# Designing a minibinder against an SCP domain protein

A tryptophan in a loop near the C-terminus is the landmark of this site, on an SCP domain-containing protein from Alphaproteobacteria. The binder is a helical protein of 93 residues. Every structure and outcome here is a computational prediction, not a measurement.

Target sequence: MRRFTLASAFAQALAAGFAVLASAAHAQGSAYPTPDQRDFLAAHNEARGDAGAPPLVWSDRLERDAMAWARHLAARDLYEHASPDQRRGQGENLWRGPRDQWSVWDKVGFFIEEKRHFRPGNFPDISRTGRWNDVGHYTQIIWPETREVGCAIAYTRAEEVLVCRYWPAGNIWGQRIDARGSRARR

Starting binder sequence: MSAYDRAFERALRDPRFRRALADALREFRRAGNAGDPRAAALILQAAEVMAEVMGVPPGDREEVAQWIALYLSELFDDLDEEGLIDEFLEELR

Computed backbone of the complex, before any changes:
Amino acid sequence: MRRFTLASAFAQALAAGFAVLASAAHAQGSAYPTPDQRDFLAAHNEARGDAGAPPLVWSDRLERDAMAWARHLAARDLYEHASPDQRRGQGENLWRGPRDQWSVWDKVGFFIEEKRHFRPGNFPDISRTGRWNDVGHYTQIIWPETREVGCAIAYTRAEEVLVCRYWPAGNIWGQRIDARGSRARR
Amino acid sequence: MSAYDRAFERALRDPRFRRALADALREFRRAGNAGDPRAAALILQAAEVMAEVMGVPPGDREEVAQWIALYLSELFDDLDEEGLIDEFLEELR
């Protein structure tokens, strides 16, 4: 009884989400995007095109906010979403894994693979599994009202910590989301 | 421990939040997922009570409640996966 506290339950809950919650600042106005910026944006916009959503644009501000959070997580060996005070209006996707194993396209691909469980509906009723977390990275990426993205990777000795930030945030409770090629079952 | 975890622990001292949270968790248990319309509605109601108990100004409550609803549904999923729903409900009594 005393070993299980609400704080203990929270720690376990956050840790249990690690495997799939799963991972730039380049000032707009410089001559060229970095390869990572290009690949992050291209991977997102490929999935959005497949889903029938308008393309995102890269945001240096979101990338800076993503880097700040990624560094915070890496420095403290944590894996958790930023609090609302640190995210005001921004959505967030997280990924953590071994260094030097996965490309940018692979990392975004892990988020996109969730679409196999996606069904159109009113959020959070959008997963065939009954758990919105099984599709929530994907639904944020394709969220129709989201216009901007910025992603950053921080490193530990053994791992990469990826944070992507989105504005406006997706995954809004009660709002409908649909994707081209995904037929709703009533 | 995050600021949300601290806010949640403080909110649990308020009986209105404990009741709203327990109602939401019971309906989540019955439905088997947070996406069930009744479960989703009760989760949002609990989130709104938490925002109020936290002292969030009325003009900001709807936005903050959205973030709290995401937080609570993740908690419920994790409690379910760990087999802890019934134990947690007893603690809310």
């Amino acid at each position: 009884m005393r070993r299980f506290t609400l704080a203990s339950a929270f720690a376990q809950a956050l840790a249990a989400g690690f495997a799939v919650l799963a991972s730039a600042a380049h000032a707009q106005g410089s001559a060229y995007p970095t390869p990572d910026q290009r690949d992050f944006l291209a991977a997102h916009n490929e999935a959005r095109g497949d889903a029938g959503a308008p393309p995102l644009v890269w945001s240096d501000r979101l990338e800076r906010d993503a880097m700040a959070w990624a560094r915070h997580l890496a420095a403290r060996d944590l894996y958790e979403h930023a609090s609302p005070d640190q995210r005001r209006g921004q959505g967030e996707n997280l990924w953590r894994g071994p260094r030097d194993q996965w490309s940018v396209w692979d990392k975004v691909g892990f988020f996109i693979e969730e679409k196999r469980h996606f069904r159109p509906g009113n959020f959070p009723d959008i997963s065939r599994t009954g758990r919105w977390n099984d599709v929530g990275h994907y639904t944020q990426i394709i969220w129709p009202e989201t216009r901007e993205v910025g992603c950053a990777i921080a490193y530990t000795r053994a791992e990469e910590v990826l944070v992507c930030r989105y504005w406006p945030a997706g995954n809004i409770w009660g709002q409908r989301i649909d994707a081209r090629g995904s037929r709703a079952r009533r | 421990m995050s600021a949300y975890d601290r806010a949640f622990e403080r909110a649990l001292r308020d009986p209105r939040f404990r009741r709203a949270l327990a109602d939401a968790l019971r309906e989540f248990r019955r439905a088997g997922n947070a996406g069930d319309p009744r479960a989703a509605a009760l989760i949002l109601q609990a989130a709104e009570v938490m925002a109020e108990v936290m002292g969030v100004p009325p003009g900001d409550r709807e936005e903050v409640a959205q973030w709290i609803a995401l937080y609570l549904s993740e908690l419920f999923d994790d409690l379910d996966e760990e087999g802890l729903i019934d134990e947690f409900l007893e603690e809310l009594r």

The landmark is target W173, surrounded by binder A40, I43 and L44 from helix 3 and Q66, A69 and L70 from helix 4. Helix 4 also reaches target P84, R87, R131 and W132. Each trial edits the binder and is compared with the reference, the best design so far.

## L79Y

Would L79Y be expected to raise or lower binding? Neither, most likely. Neither leucine nor tyrosine at this helix 4 position keeps contact with the target, so the ring adds nothing evident. The reference stays.

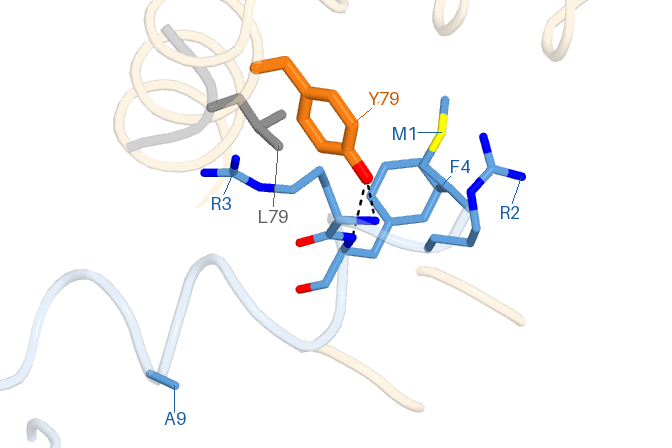
Binder edit L79Y with target R2, R3 and F4, showing the old side chain in gray, the new one in orange and target residues in blue. Here and below, any dashes link polar atoms that lie close in one sampled model; some don't hold up in repeat predictions, and the text doesn't count them.

## L70M

Does L70M raise, lower or preserve predicted binding? It preserves it. In helix 4, L70 lies against the aromatic target residues F123, W132 and W173. Methionine keeps both tryptophans and trades F123 for N171, while the binder moves and loses its A40 contact with target W173 and its W67 contact with target G89. A flexible hydrophobic chain appears adequate, but is not kept.

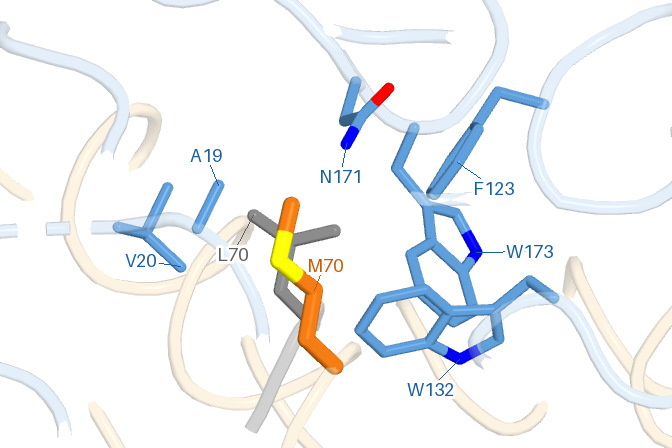
L70M with target F123, W132, N171 and W173.

## L70I

How does L70I change affinity? It probably leaves it unchanged. The binder repositions, and isoleucine touches target W132 and W173 but not F123. As with methionine, covering the tryptophans may matter more than exact shape. L70 remains.

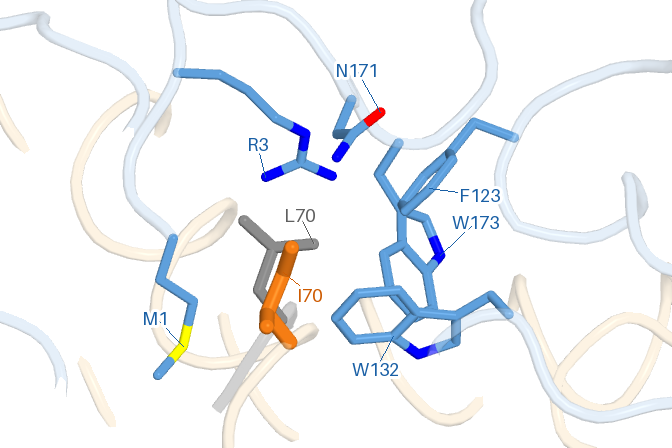
L70I with target F123, W132 and W173.

## D5K+F8Y

In which direction does D5K+F8Y shift affinity? Likely in neither. Both helix 1 positions lack lasting target contacts before and after, so the reversed charge and added hydroxyl have no clear partners. Neither edit is kept.

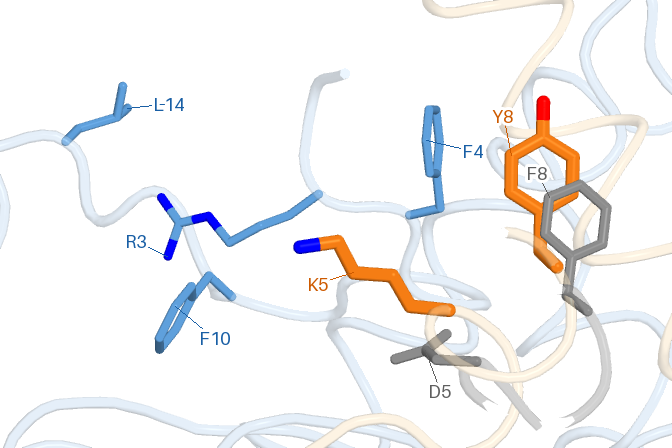
D5K+F8Y with target R3, F4, F10 and L14.

## W67D

Is the W67D variant likely to gain or lose affinity? It is likely to gain. The helix 4 tryptophan spreads across target P84, R87, G89, Q90 and A169. Aspartate, with the binder resettled, still touches P84 and forms a salt bridge with R87. Pairing with that positive charge seems worth more than broad coverage of a fairly polar surface. This design becomes the reference.

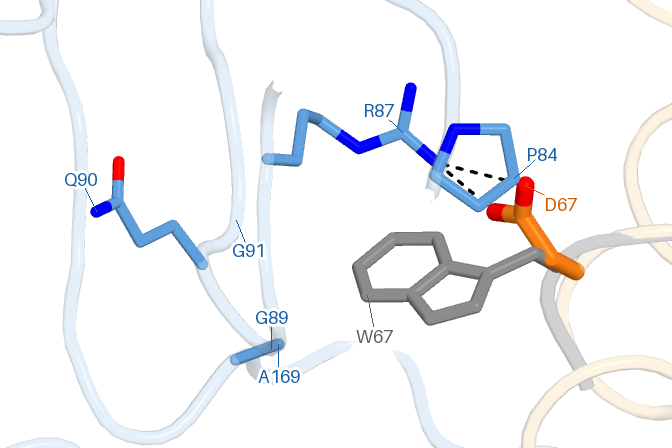
W67D with target P84, R87, G89, Q90 and A169.

## E9Y+P37Y

Will E9Y+P37Y let the binder engage the target more strongly? No, less strongly, by prediction. E9 in helix 1 grazes target R3, and P37 in helix 3 grazes target D125. Neither tyrosine finds a steady partner, and the binder moves. Such faint contacts explain little, and neither edit can be blamed alone. Both are dropped.

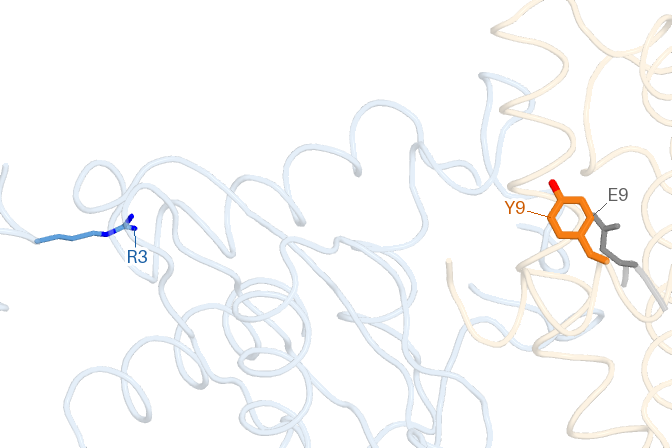
E9Y with target R3.

## A40S

Would A40S be expected to raise or lower binding? It would likely leave it unchanged. A40 in helix 3 rests against target P124 and W173, with a backbone hydrogen bond to W173. Serine keeps both neighbours but loses that bond as the binder adjusts. Another small side chain apparently fits without advantage, and A40 stays.

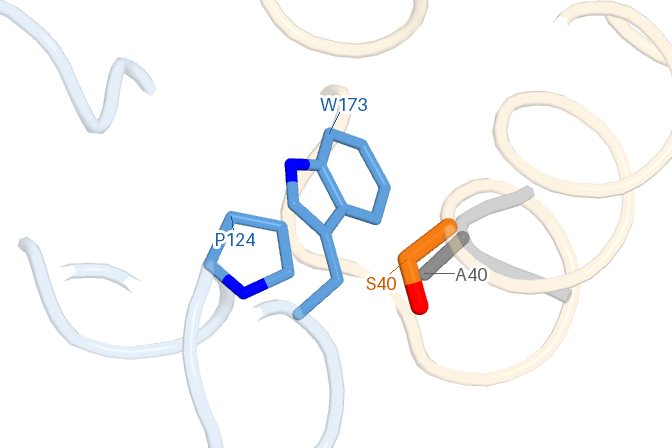
A40S with target P124 and W173.

## Q66N

Does Q66N raise, lower or preserve predicted binding? It raises it greatly. Q66 in helix 4 leans on target W173 and hydrogen-bonds to its backbone. In an altered pose, asparagine bonds to the backbone of both N171 and W173 and nestles against I172. One methylene shorter, it plausibly holds its amide at a better distance from this loop, with less flexibility to give up. The edit joins W67D in the reference.

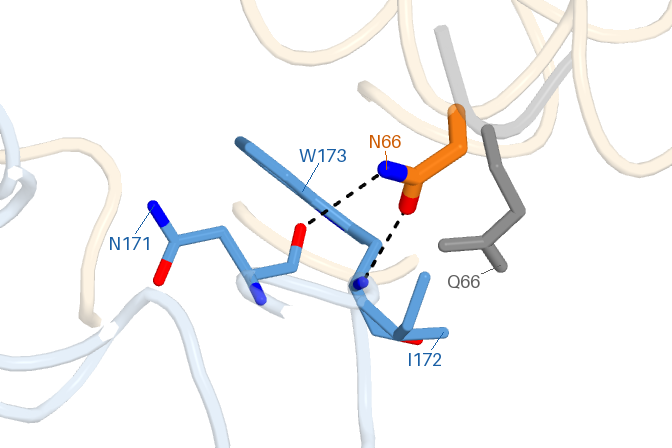
Q66N with target N171, I172 and W173.

## G35Y

How does G35Y change affinity? It probably lowers it sharply. G35, in the loop before helix 3, only brushes target P124 and D125. Tyrosine presses against both and G130, but the binder is displaced, separating its N33 from target G130 and its A40 from target P124. The ring may be too bulky, or the loop may need glycine's backbone freedom. G35 stays.

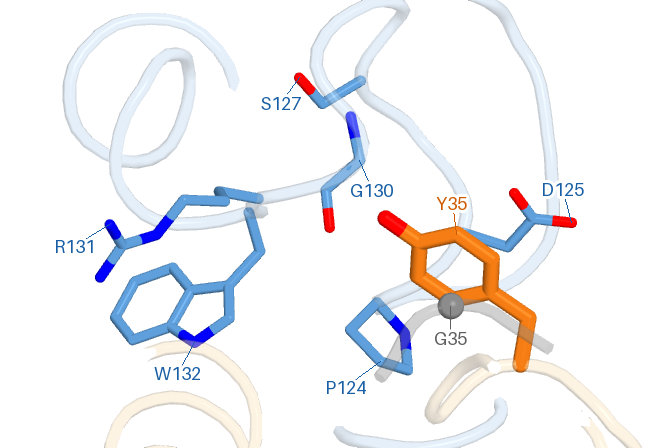
G35Y with target P124, D125 and G130.

## A34M+E81K

In which direction does A34M+E81K shift affinity? Likely upward. Loop residue A34 skims target P124 and G130, whereas methionine lies along R131 and W132 and makes a backbone-to-backbone hydrogen bond with G130. In helix 4, E81 gives up its salt bridge to target R131, and lysine finds no steady partner.

Binder F28 and the backbone of G32 now engage target R131, and binder Y4 reaches target S83, though binder S73 leaves target W173. This trial cannot divide the credit between the edits, and both enter the reference.

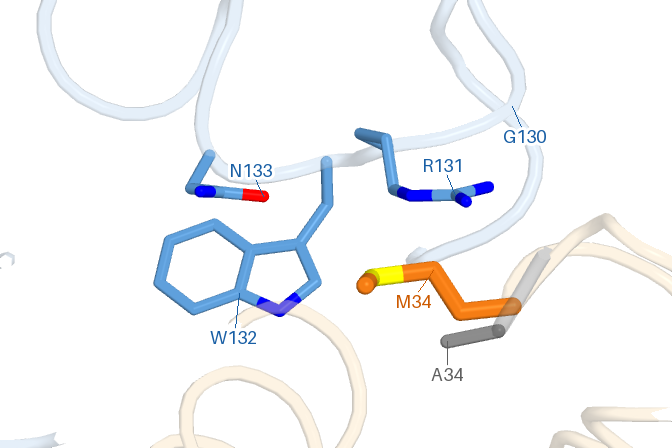
A34M with target G130, R131 and W132, the old binder overlaid on the new pose.

## M34A

Is the M34A variant likely to gain or lose affinity? It is likely to lose. Restoring alanine leaves only glancing contact with target P124 and G130. The binder moves, the new F28, G32 and Y4 contacts vanish, and its K81 sits near the like charge of target R131. With K81 present, methionine therefore matters, probably by seating the loop against R131 and W132. M34 is retained.

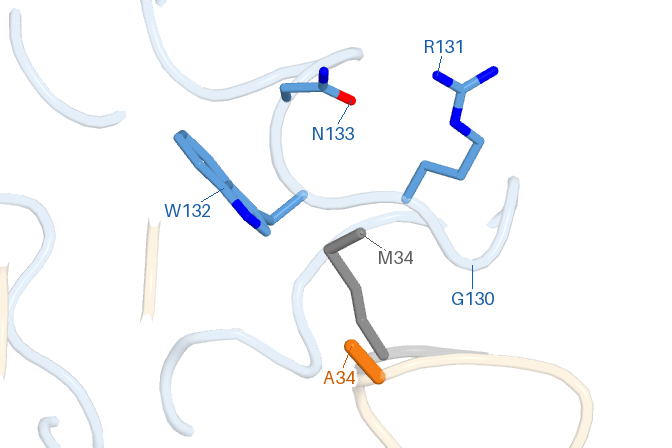
M34A with target G130, R131 and W132.

## N33S

Will N33S let the binder engage the target more strongly? No, about as strongly, in the model. Loop residue N33 rests on target G130, while serine merely brushes G130 and R131. Binder E63 also stops resting on target G89. Neither contact seems essential, and the reference stands.

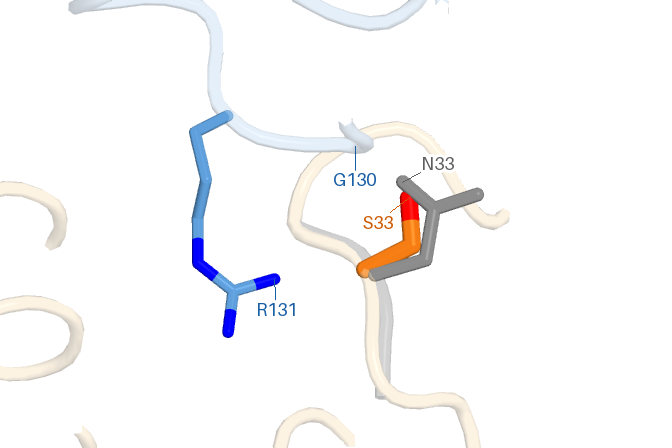
N33S with target G130 and R131.

## S2Y+A40F

Would S2Y+A40F be expected to raise or lower binding? Lower it substantially, most likely. Near the binder's N-terminus, S2 touches target E80, which tyrosine does not. F40 contacts target P124, W173 and G174 but lacks alanine's backbone hydrogen bond to W173.

As the binder moves, its L44 leaves target W173 and its E63 leaves G89. Binder S73 gains contact with target W132, but binder D5 nears the like-charged target E80. Crowding at position 40 is plausible, although the edits are not separated. Both are discarded.

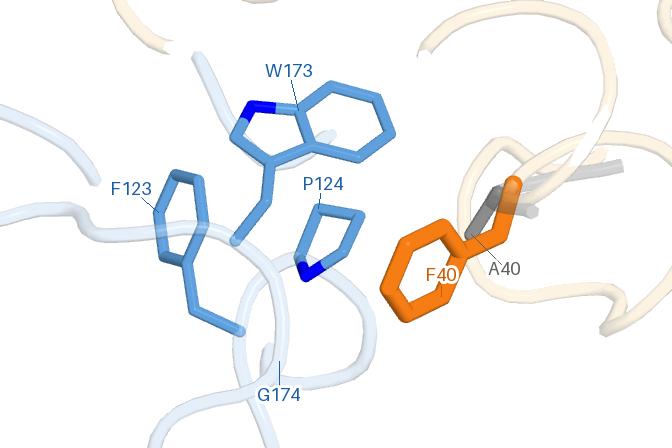
A40F with target P124, W173 and G174.

## K81L

Does K81L raise, lower or preserve predicted binding? It lowers it. K81 has no lasting target contact, and leucine only grazes target R131. Yet the binder shifts, and its F28, G32 and M34 all lose hold of R131. The effect seems indirect, and the contacts do not reveal why lysine suits this arrangement. K81 stays.

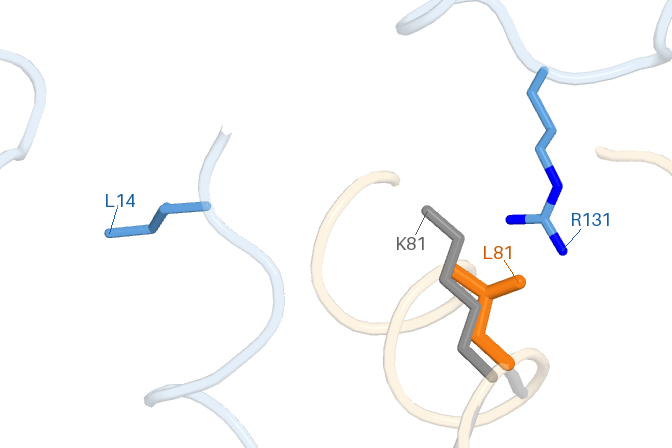
K81L with target L14 and R131.

## A69T

How does A69T change affinity? It probably lowers it. Both residues touch target W173 from helix 4. Binder A40 and S73 gain contact with that tryptophan, while binder E63 loses its hold on target G89. These changes do not clearly explain the drop, though threonine's branched, polar side chain may suit the helix and the ring less well. A69 remains.

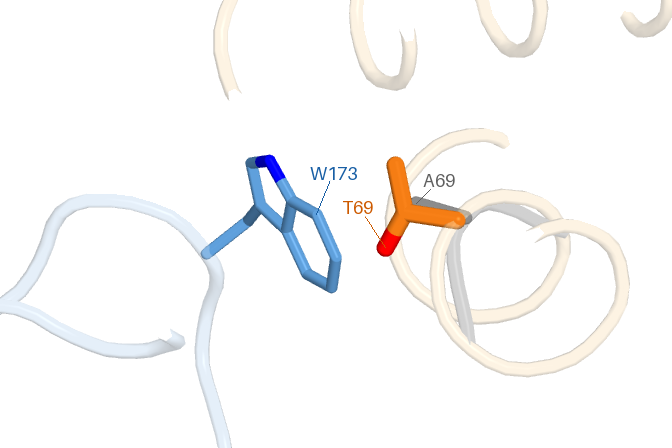
A69T with target W173.

## D67Y

In which direction does D67Y shift affinity? Likely steeply downward. Tyrosine covers target P84 and R87 and hydrogen-bonds to the backbone of G89 and Q90, but the R87 salt bridge is gone. The binder moves, its Y4 bonding to the backbone of target A82 and its E63 lifting off G89. Both aromatics tried here trail aspartate, suggesting that negative charge, small size or both are preferred. D67 stays.

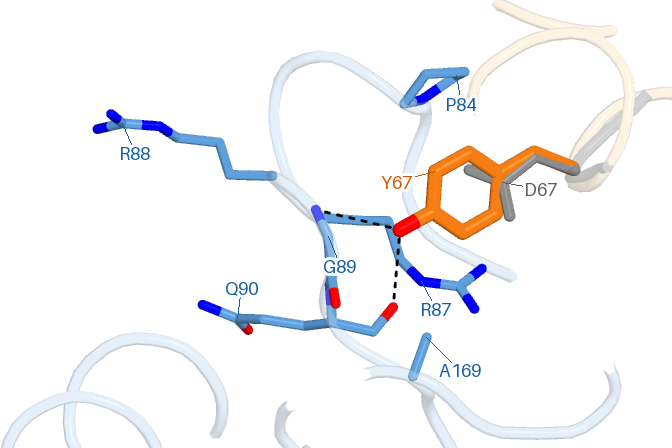
D67Y with target P84, R87, G89 and Q90.

## L44R

Is the L44R variant likely to gain or lose affinity? Neither; affinity probably holds. Leucine and arginine both lie against target W173 from helix 3. Arginine's long chain and flat guanidinium group can suit an aromatic ring, which may explain the even exchange. The reference is unchanged.

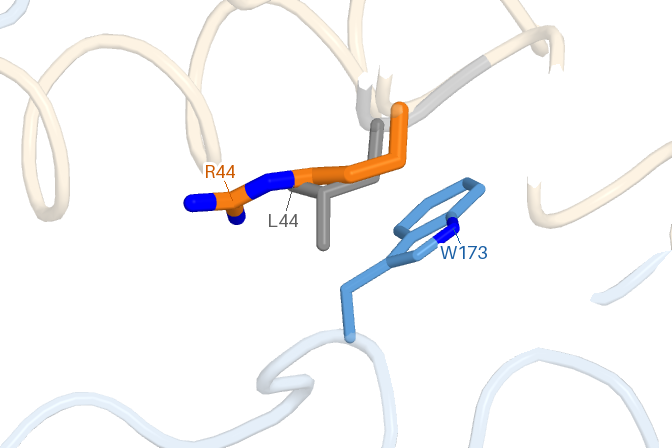
L44R with target W173.

## The resulting design

The best design overall is A34M+Q66N+W67D+E81K. It has a confidently modelled interface and is predicted to bind far better than the start.

Final binder sequence: MSAYDRAFERALRDPRFRRALADALREFRRAGNMGDPRAAALILQAAEVMAEVMGVPPGDREEVANDIALYLSELFDDLDKEGLIDEFLEELR

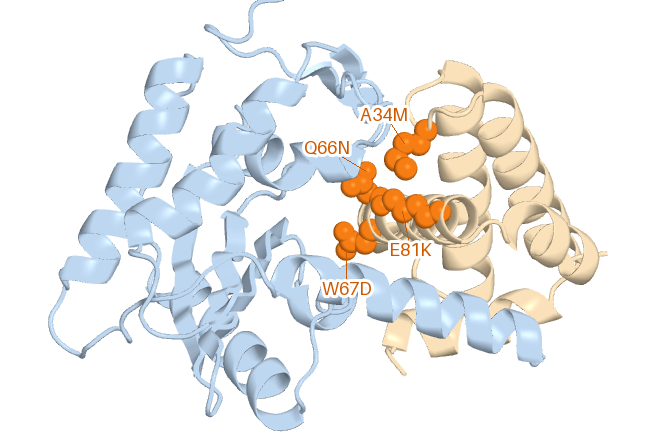
The final complex, with the target pale blue, the binder pale orange and side chains that differ from the start as orange spheres.

## What this target wants

The predictions favor a close fit around target W173, supplied by binder A40, I43, L44, A69 and L70, with N66 as a short amide bonding to the target backbone. Position 40 accepts alanine or serine, 44 leucine or arginine, and 70 leucine, methionine or isoleucine.

They also favor a small acid at binder 67 facing target R87, and methionine at 34 against target R131 and W132, with lysine rather than leucine at 81. In the final model, binder D77 and D80 form salt bridges with target R131, and binder E87 and E91 with target R3, though these acids go untested.

The models argue against tyrosine at binder 35, aromatics at 67, threonine at 69 and, less certainly, bulk at 40. Here, touching more of the target does not by itself improve predicted binding.